# Antibody substitutions against a DUF4936 family protein from Undibacterium

Target sequence: MNCYIYFKASAGKEAEVLQQERLLQNLMRQAYQQSSGLQRRPTEQDGMHTWMEIYHQVTSDFEQRLELAYAQTGLKQLQSGERHMEYFLDVDLCA

Starting antibody Fv, with heavy and light chains each numbered sequentially: VH: QVQLQESGPGLVKPSQTLSLTCSFSGFSLSSDSPAVGWIRQPSGKGLEWLAHIYYFDAEYYNPSLKSRLTISKDTSKNQVSLKITSVTAADTAVYFCARSGNNIFIIDSWGQGTLVTVSS VL: DIQMTQSTSSLSASVGDRVTITCRASQSINNALNWYQQKPGKAVKLLIYWASKLQSGVPSRFSGSGSGTDYTLTISSLQQEDFATYFCQQIYRFPWTFGQGTKLEIK

Computed backbone of the complex, before any changes:
């Protein structure tokens, strides 16, 4: 089970978003051995970037763990609107 | 054995900078002990978290004091330092350092504290 | 900031008593709560983490419970060495904040 989390933030805050996402990644790795990736859309829209956090092989406690780690960061103050969370399964096309 | 020891000036005059050093042994700031931080307790008052620093160089400061605080580490000496600028009588307190253990969110070992008095 | 309130500042009890100390958060903290013991001249000691988990080396007479905004520390049979000040701390959101403390005194 993989989890994809996306949100918008001001394009002018890119450096701050990167700093706080690095903190989140380190907290998740240290506390829960959860690795992650980070992507954004290549272009801004209405002065905003769209960011995506990518978590592979999440467990049933993932949302609670992420909430605690996220709350330790400044990401809420940098985001515009809500974070959106979507789950996907890996599908084996060669089976 | 995990030990932390605070050292400070004892007495500081108003408007000066307070400098504190936490020297620790039995661990190093690393993935096994990821954070060291500072807490204070004014006389007759509760505990106030001030700042902490992670082995991966992230720093966090209590927003109510952020402009006056600077935390730094010297990993080769097993030391973490805190500076508080422009002190007043309100900064009179016992100052503690403390560390996280295997759980980065849990502060599990504290020093015994050092009293700092801000007085003319 | 999340405020932590220990409504009782002082409690009197005798050896052998069951003691309950309470802590209330100004918002839900999802069990992200620790309990500490402070004695004069000694390092502060972690007793309970994640509201209910006993720290290694802490006697089993200590226990924690609660959820949401309301949390309790219980000492099931009070011992002479348990007379101290007890603090709760939330670790849900920075800045981490502490209750004002509850001093447990001999009756």

Every structure described here, and every gain or loss in binding, is computed rather than measured.

## Aromatic side chains in CDR-H2 and CDR-L3

Step 1. What happens when two rings in CDR-H2 change together, through heavy Y54W and heavy F56Y?

Result: The pair is predicted to diminish binding, so the starting design remains the baseline, the best design so far. In it, heavy Tyr54 rests against target Leu27, and heavy Phe56 against target Leu23 and Asn26. The variant cannot be placed reliably on the target. Both new side chains are larger and may fit this helical surface less well, but their effects cannot be separated here.

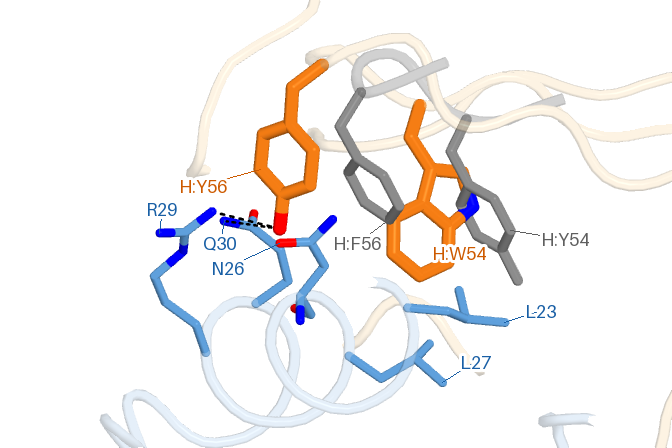
Heavy Y54W and F56Y near target Leu23, Asn26, Leu27 and Gln30, with old side chains in gray, new ones in orange and target residues in blue. Each close-up shows one of several predicted models, with close polar atoms joined by dashes; the discussion ignores those that don't recur across predictions.

Step 2. How does light F94I, which exchanges a ring in CDR-L3 for a branched side chain, affect the design?

Result: This variant is predicted to bind worse and is set aside. Light Phe94 lies against target Gln72 in the baseline, while the modelling gives no dependable position for the isoleucine. In these surroundings, a flat ring may cover the glutamine better.

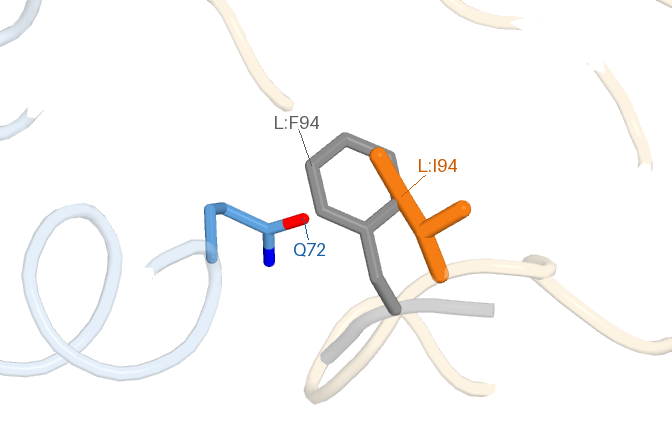
Light F94I beside target Gln72.

Step 3. What about leucine at the same position, light F94L?

Result: The calculation disfavors it too, and the baseline stands. No trustworthy complex shows what replaces the contact between light Phe94 and target Gln72. Two differently branched side chains give the same outcome, which suggests that hydrophobicity alone does not replace the ring in this version of the loop.

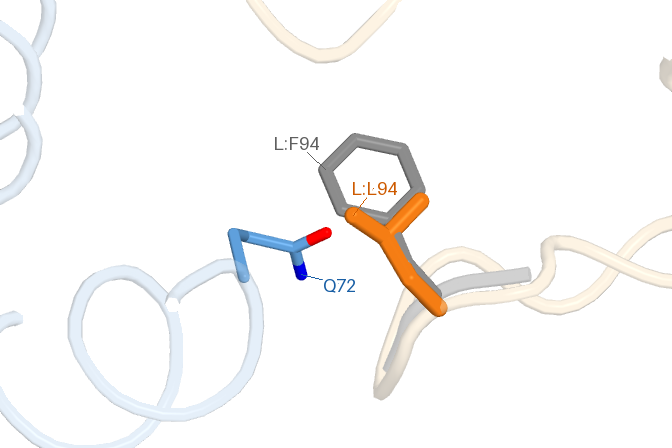
Light F94L laid onto the baseline pose, with target Gln72.

Step 4. What is the effect of a positive charge in CDR-L3, introduced by light Y92K?

Result: The substitution is predicted to be harmful and is dropped. Light Tyr92 lies against target Glu67 and hydrogen bonds to it, and also makes a backbone hydrogen bond with target Gln72. Lysine could in principle pair with the glutamate, but the variant has no settled binding mode. A nearby opposite charge does not guarantee a useful salt bridge.

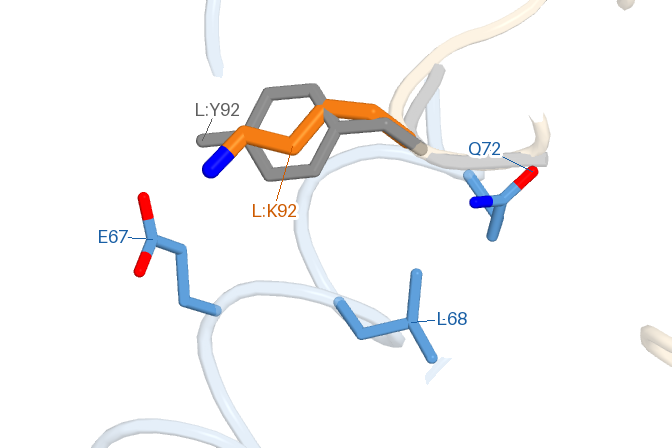
Light Y92K laid onto the baseline pose, with target Glu67, Leu68 and Gln72.

Step 5. How does the design respond to a ring one position earlier in CDR-L3, light I91F?

Result: It is predicted to boost binding, and this variant becomes the baseline. Light Phe91 keeps the backbone hydrogen bond that isoleucine makes with target Gln72, and elsewhere heavy Tyr55 gains a hydrogen bond to target Arg29. The unchanged contact at light position 91 does not explain the gain, although the larger side chain may adjust how the antibody sits.

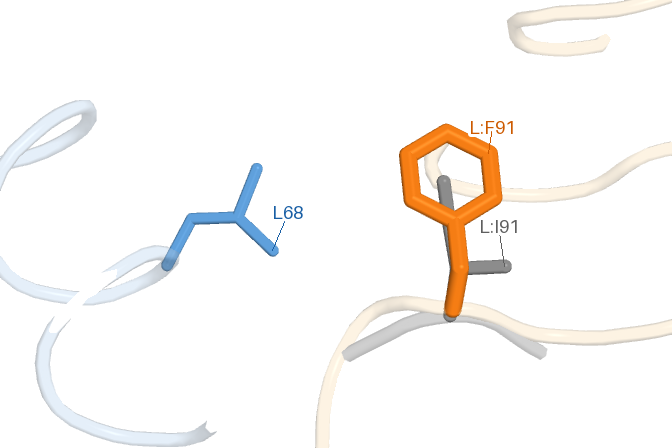
Light I91F beside target Leu68.

## CDR-H1 and CDR-L3

Step 6. What follows from removing a single methyl group in CDR-H1, with heavy A35G?

Result: The variant is predicted to bind far worse, so alanine stays. Heavy Ala35 has no persistent contact with the target, and the placement of the glycine variant is uncertain, so contacts do not account for the loss. Glycine allows more backbone motion, and the methyl group may support the loop from within.

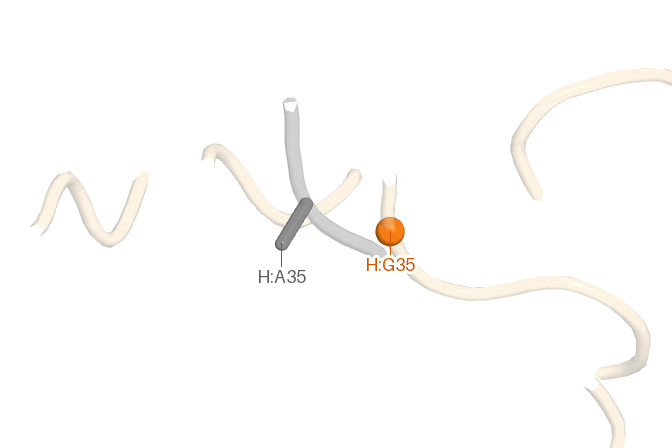
Heavy A35G, with no target residue close enough to be drawn.

Step 7. How do light Y92S and light F94I fare together in CDR-L3?

Result: The calculation favors the pair, and both join light Phe91 in the baseline. Light Ser92 preserves the backbone hydrogen bond with target Gln72, which by this stage is the tyrosine's only steady contact. Light Ile94 lies against Gln72 as phenylalanine does, but also touches target Thr73 and forms a backbone-to-backbone hydrogen bond with target Ala71. The bond from heavy Tyr55 to target Arg29 disappears.

Light F94I alone is disfavored in step 2, so its value may depend on its neighbors at light positions 91 and 92. Smaller side chains might let the loop's backbone approach the target, but neither substitution can be credited separately.

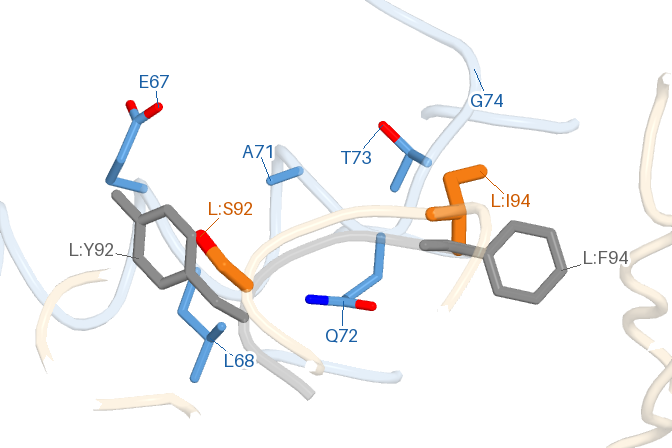
Light Y92S and F94I with target Glu67, Leu68, Ala71, Gln72 and Thr73.

Step 8. What does replacing the proline of CDR-H1 with leucine, heavy P34L, do?

Result: It is predicted to diminish binding sharply and is not kept. Heavy Pro34 sits against target Gln30 in the current baseline, whereas the leucine variant yields no convincing complex. Proline is compact and restricts its own backbone, so leucine may both loosen the loop and crowd the contact.

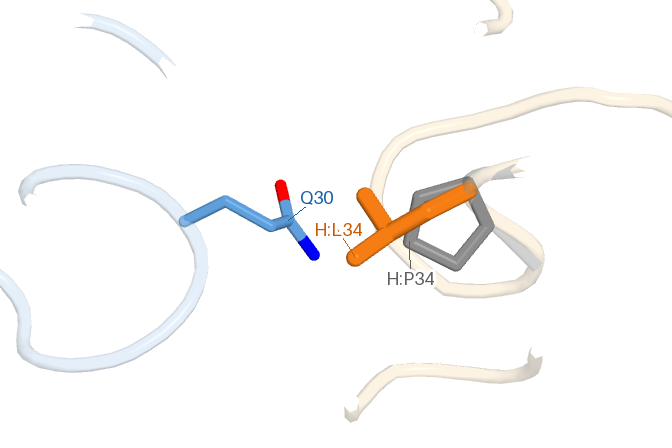
Heavy P34L laid onto the baseline pose, with target Gln30.

Step 9. Back in CDR-L3, what comes of combining light F91Y with light I94F?

Result: This combination is predicted to bind worse, leaving the baseline unchanged. There, light Phe91 now leans on target Leu68. Tyrosine loses that contact while keeping the backbone hydrogen bond with target Gln72. At light position 94, phenylalanine only grazes target Ala71 and Gln72, giving up isoleucine's backbone bond to Ala71 and its snug fit against Gln72 and Thr73. The added hydroxyl may suit the leucine poorly, and the restored ring may hold the loop away. Either could contribute.

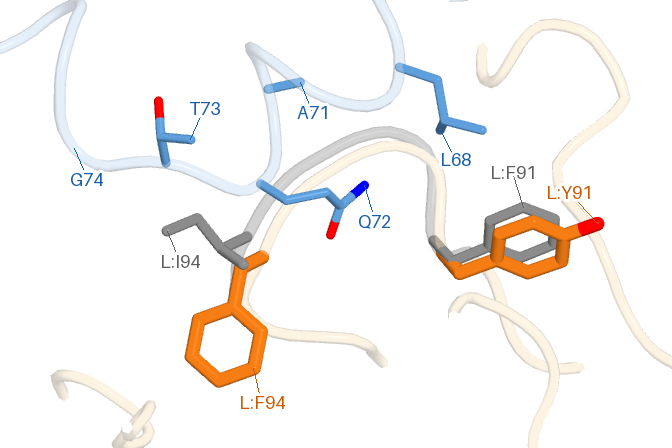
Light F91Y and I94F with target Leu68, Ala71, Gln72 and Thr73.

## The heavy-chain loops along the target helix

Step 10. How does a smaller, polar ring in CDR-H2, heavy F56H, compare with phenylalanine?

Result: The calculation strongly disfavors it, and phenylalanine is retained. Heavy Phe56 covers target Leu23 and Asn26, but the histidine variant is too uncertainly positioned to assign contacts. Although histidine could hydrogen bond to an asparagine, it is probably a poorer partner for the nonpolar leucine.

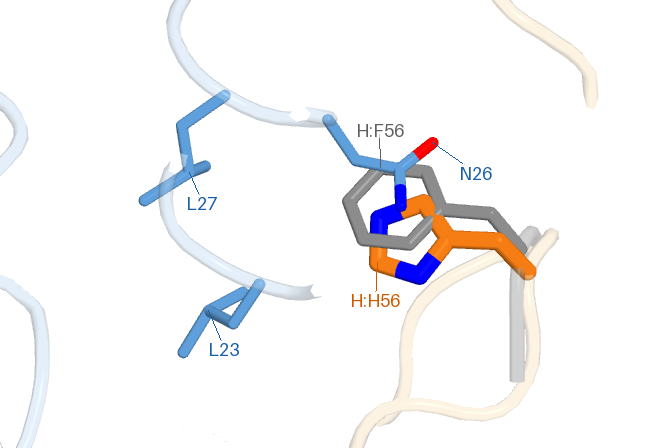
Heavy F56H laid onto the baseline pose, with target Leu23, Asn26 and Leu27.

Step 11. What if two side chains shrink at once, through heavy P34G in CDR-H1 and heavy I104V in CDR-H3?

Result: Together they are predicted to be very harmful, and neither is carried forward. In the baseline, heavy Pro34 meets target Gln30, while heavy Ile104 nestles among target Leu27, Gln30 and Ala31. No reliable arrangement emerges for the variant. Glycine may free the backbone and valine may leave a gap against the helix, but this step cannot divide the loss between them.

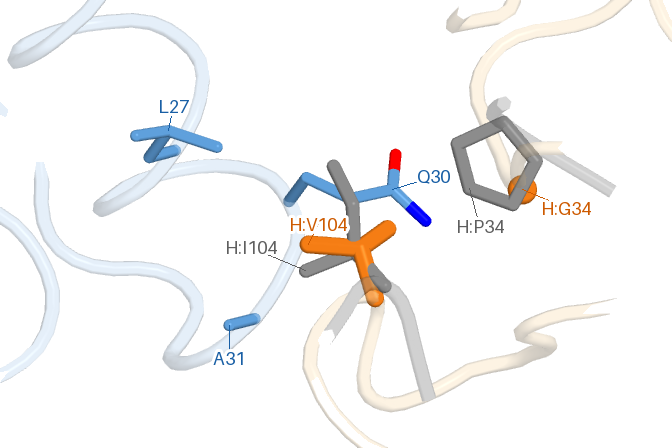
Heavy P34G and I104V with target Leu27, Gln30 and Ala31.

Step 12. What does heavy F56Y do in CDR-H2 when it is the only substitution?

Result: Much worse binding is predicted, so the baseline holds. Tyrosine adds just a hydroxyl to the ring that contacts target Leu23 and Asn26, yet the modelled complex is no longer well defined. Taken with histidine, this suggests that the site prefers a ring without polar groups. The substitution may also contribute to the loss in step 1, although that baseline is different.

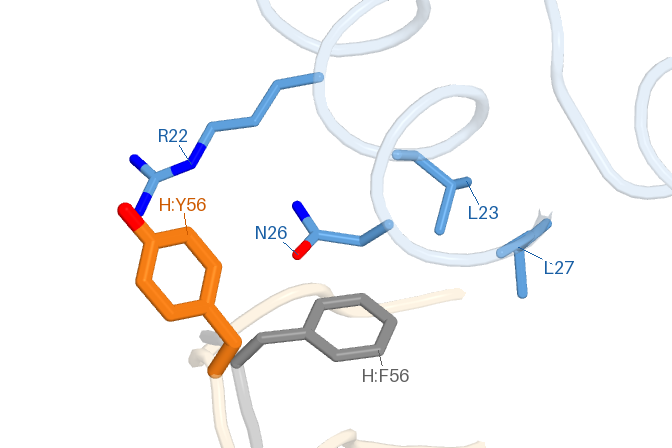
Heavy F56Y laid onto the baseline pose, with target Arg22, Leu23, Asn26 and Leu27.

Step 13. What is the outcome of heavy N102K, which places a long, charged side chain in CDR-H3?

Result: The substitution is predicted to be helpful and enters the baseline. Heavy Asn102 only brushes target Gln30, and lysine does the same, so direct contacts leave the gain unexplained. Longer-range electrostatics or a change in the loop's preferred shape are possibilities.

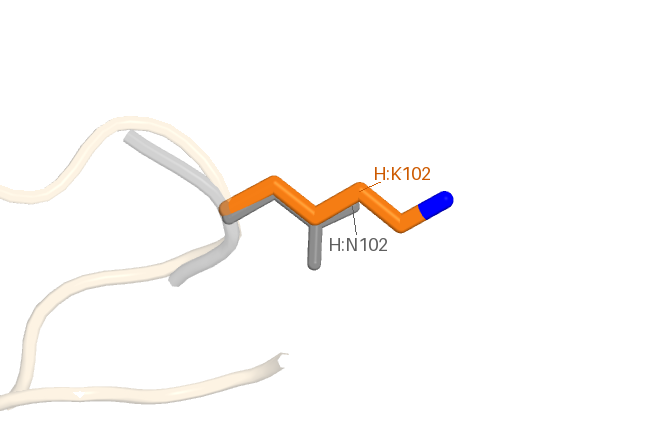
Heavy N102K, with no target residue near enough to be shown.

Step 14. How does heavy P34G in CDR-H1 fare by itself?

Result: It is predicted to diminish binding greatly, and proline stays. Heavy Pro34 still rests on target Gln30 in the baseline, while the glycine variant finds no clear position on the target. Both a larger and a smaller replacement are strongly disfavored, which points to proline's ring shape or backbone restraint. This substitution could be enough to explain step 11, leaving the effect of heavy I104V unknown.

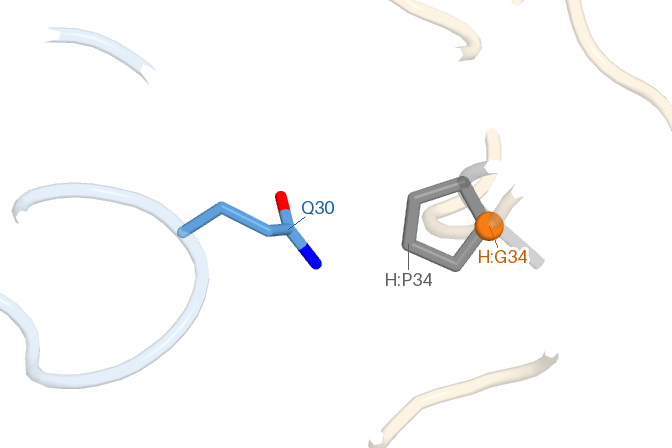
Heavy P34G laid onto the baseline pose, with target Gln30.

## Around target Gln30, Leu68 and Gln72

Step 15. What happens when heavy P34G is paired with light S92Y, which returns tyrosine to CDR-L3?

Result: The pair is heavily disfavored by the calculation and is discarded. The baseline has heavy Pro34 against target Gln30 and a backbone hydrogen bond between light Ser92 and target Gln72. The variant's model is too uncertain to follow either contact. Because heavy P34G alone already brings a large predicted loss, this shows only that tyrosine does not rescue it.

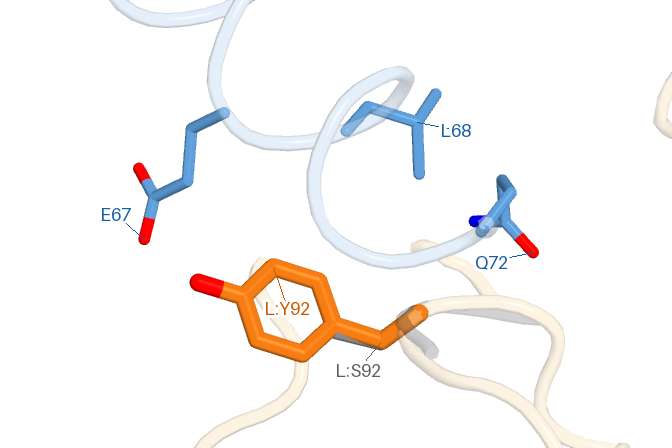
Light S92Y laid onto the baseline pose, with target Glu67, Leu68 and Gln72.

Step 16. How does a negative charge in CDR-L3, light F91E, affect the design?

Result: The variant is predicted to bind far worse, and the baseline is kept. Light Phe91 lies against target Leu68 and makes a backbone hydrogen bond with target Gln72, whereas the glutamate variant has no credible placement. Burying a carboxylate beside leucine would strip away its water without supplying a partner, a plausible reason for the loss.

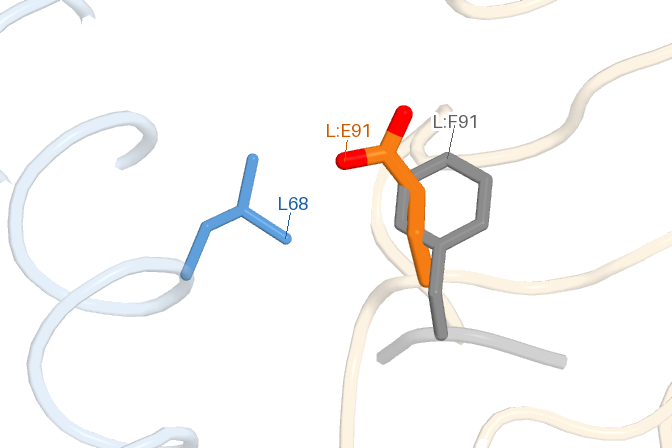
Light F91E beside target Leu68.

## The whole interface

The best design is the one from step 13, carrying heavy N102K and light I91F, Y92S and F94I. It is predicted to bind far better than the starting antibody, and its interface is modelled with confidence.

Final sequence: VH: QVQLQESGPGLVKPSQTLSLTCSFSGFSLSSDSPAVGWIRQPSGKGLEWLAHIYYFDAEYYNPSLKSRLTISKDTSKNQVSLKITSVTAADTAVYFCARSGKNIFIIDSWGQGTLVTVSS VL: DIQMTQSTSSLSASVGDRVTITCRASQSINNALNWYQQKPGKAVKLLIYWASKLQSGVPSRFSGSGSGTDYTLTISSLQQEDFATYFCQQFSRIPWTFGQGTKLEIK

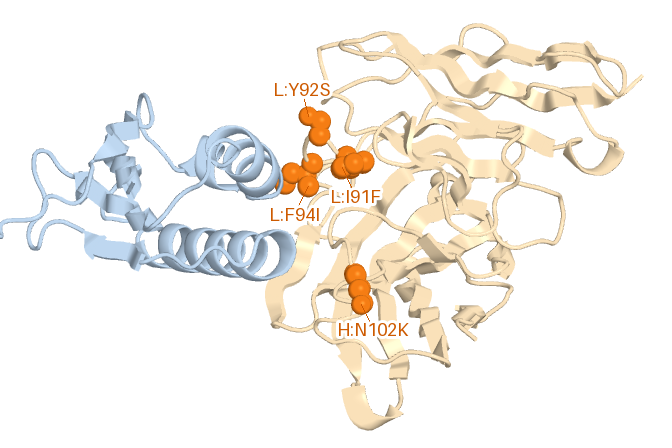
The whole final complex, with the target in pale blue, the antibody in pale orange and side chains that differ from the start as orange spheres.

Along the target helix from Leu23 to Tyr32, the predictions favor a largely nonpolar heavy-chain surface. The clearest preferences are phenylalanine at heavy position 56, against target Leu23 and Asn26, and proline at heavy position 34, against target Gln30, with heavy Ala35 beside it. Heavy Tyr54 and Ile104 cover target Leu27, while heavy Phe105 bridges from target Ala31 and Tyr32 to Leu68, Ala69 and Gln72. Heavy Tyr55 hydrogen bonds to Gln30, and heavy Ser31 adds a backbone hydrogen bond to it. The case for these last five residues rests mainly on modelled contacts, since none is changed alone. Lysine is favored over asparagine at heavy position 102, for reasons the contacts do not reveal.

The light chain centers on target Gln72, which makes backbone hydrogen bonds with light Phe91 and Ser92 and a further hydrogen bond with light Trp96. Light Trp50 and Phe91 cover target Leu68, and light Arg93 rests on target Ala71. Here the predictions favor a nonpolar ring at light position 91, together with the pairing of small Ser92 and branched Ile94, which reaches target Ala71 and Thr73.

The calculations argue against polar rings at heavy position 56, leucine or glycine at heavy position 34, glycine at heavy position 35 and glutamate at light position 91. In the starting loop they also disfavor lysine at light position 92 and a lone change to isoleucine or leucine at light position 94, so CDR-L3 side chains are best judged in combination.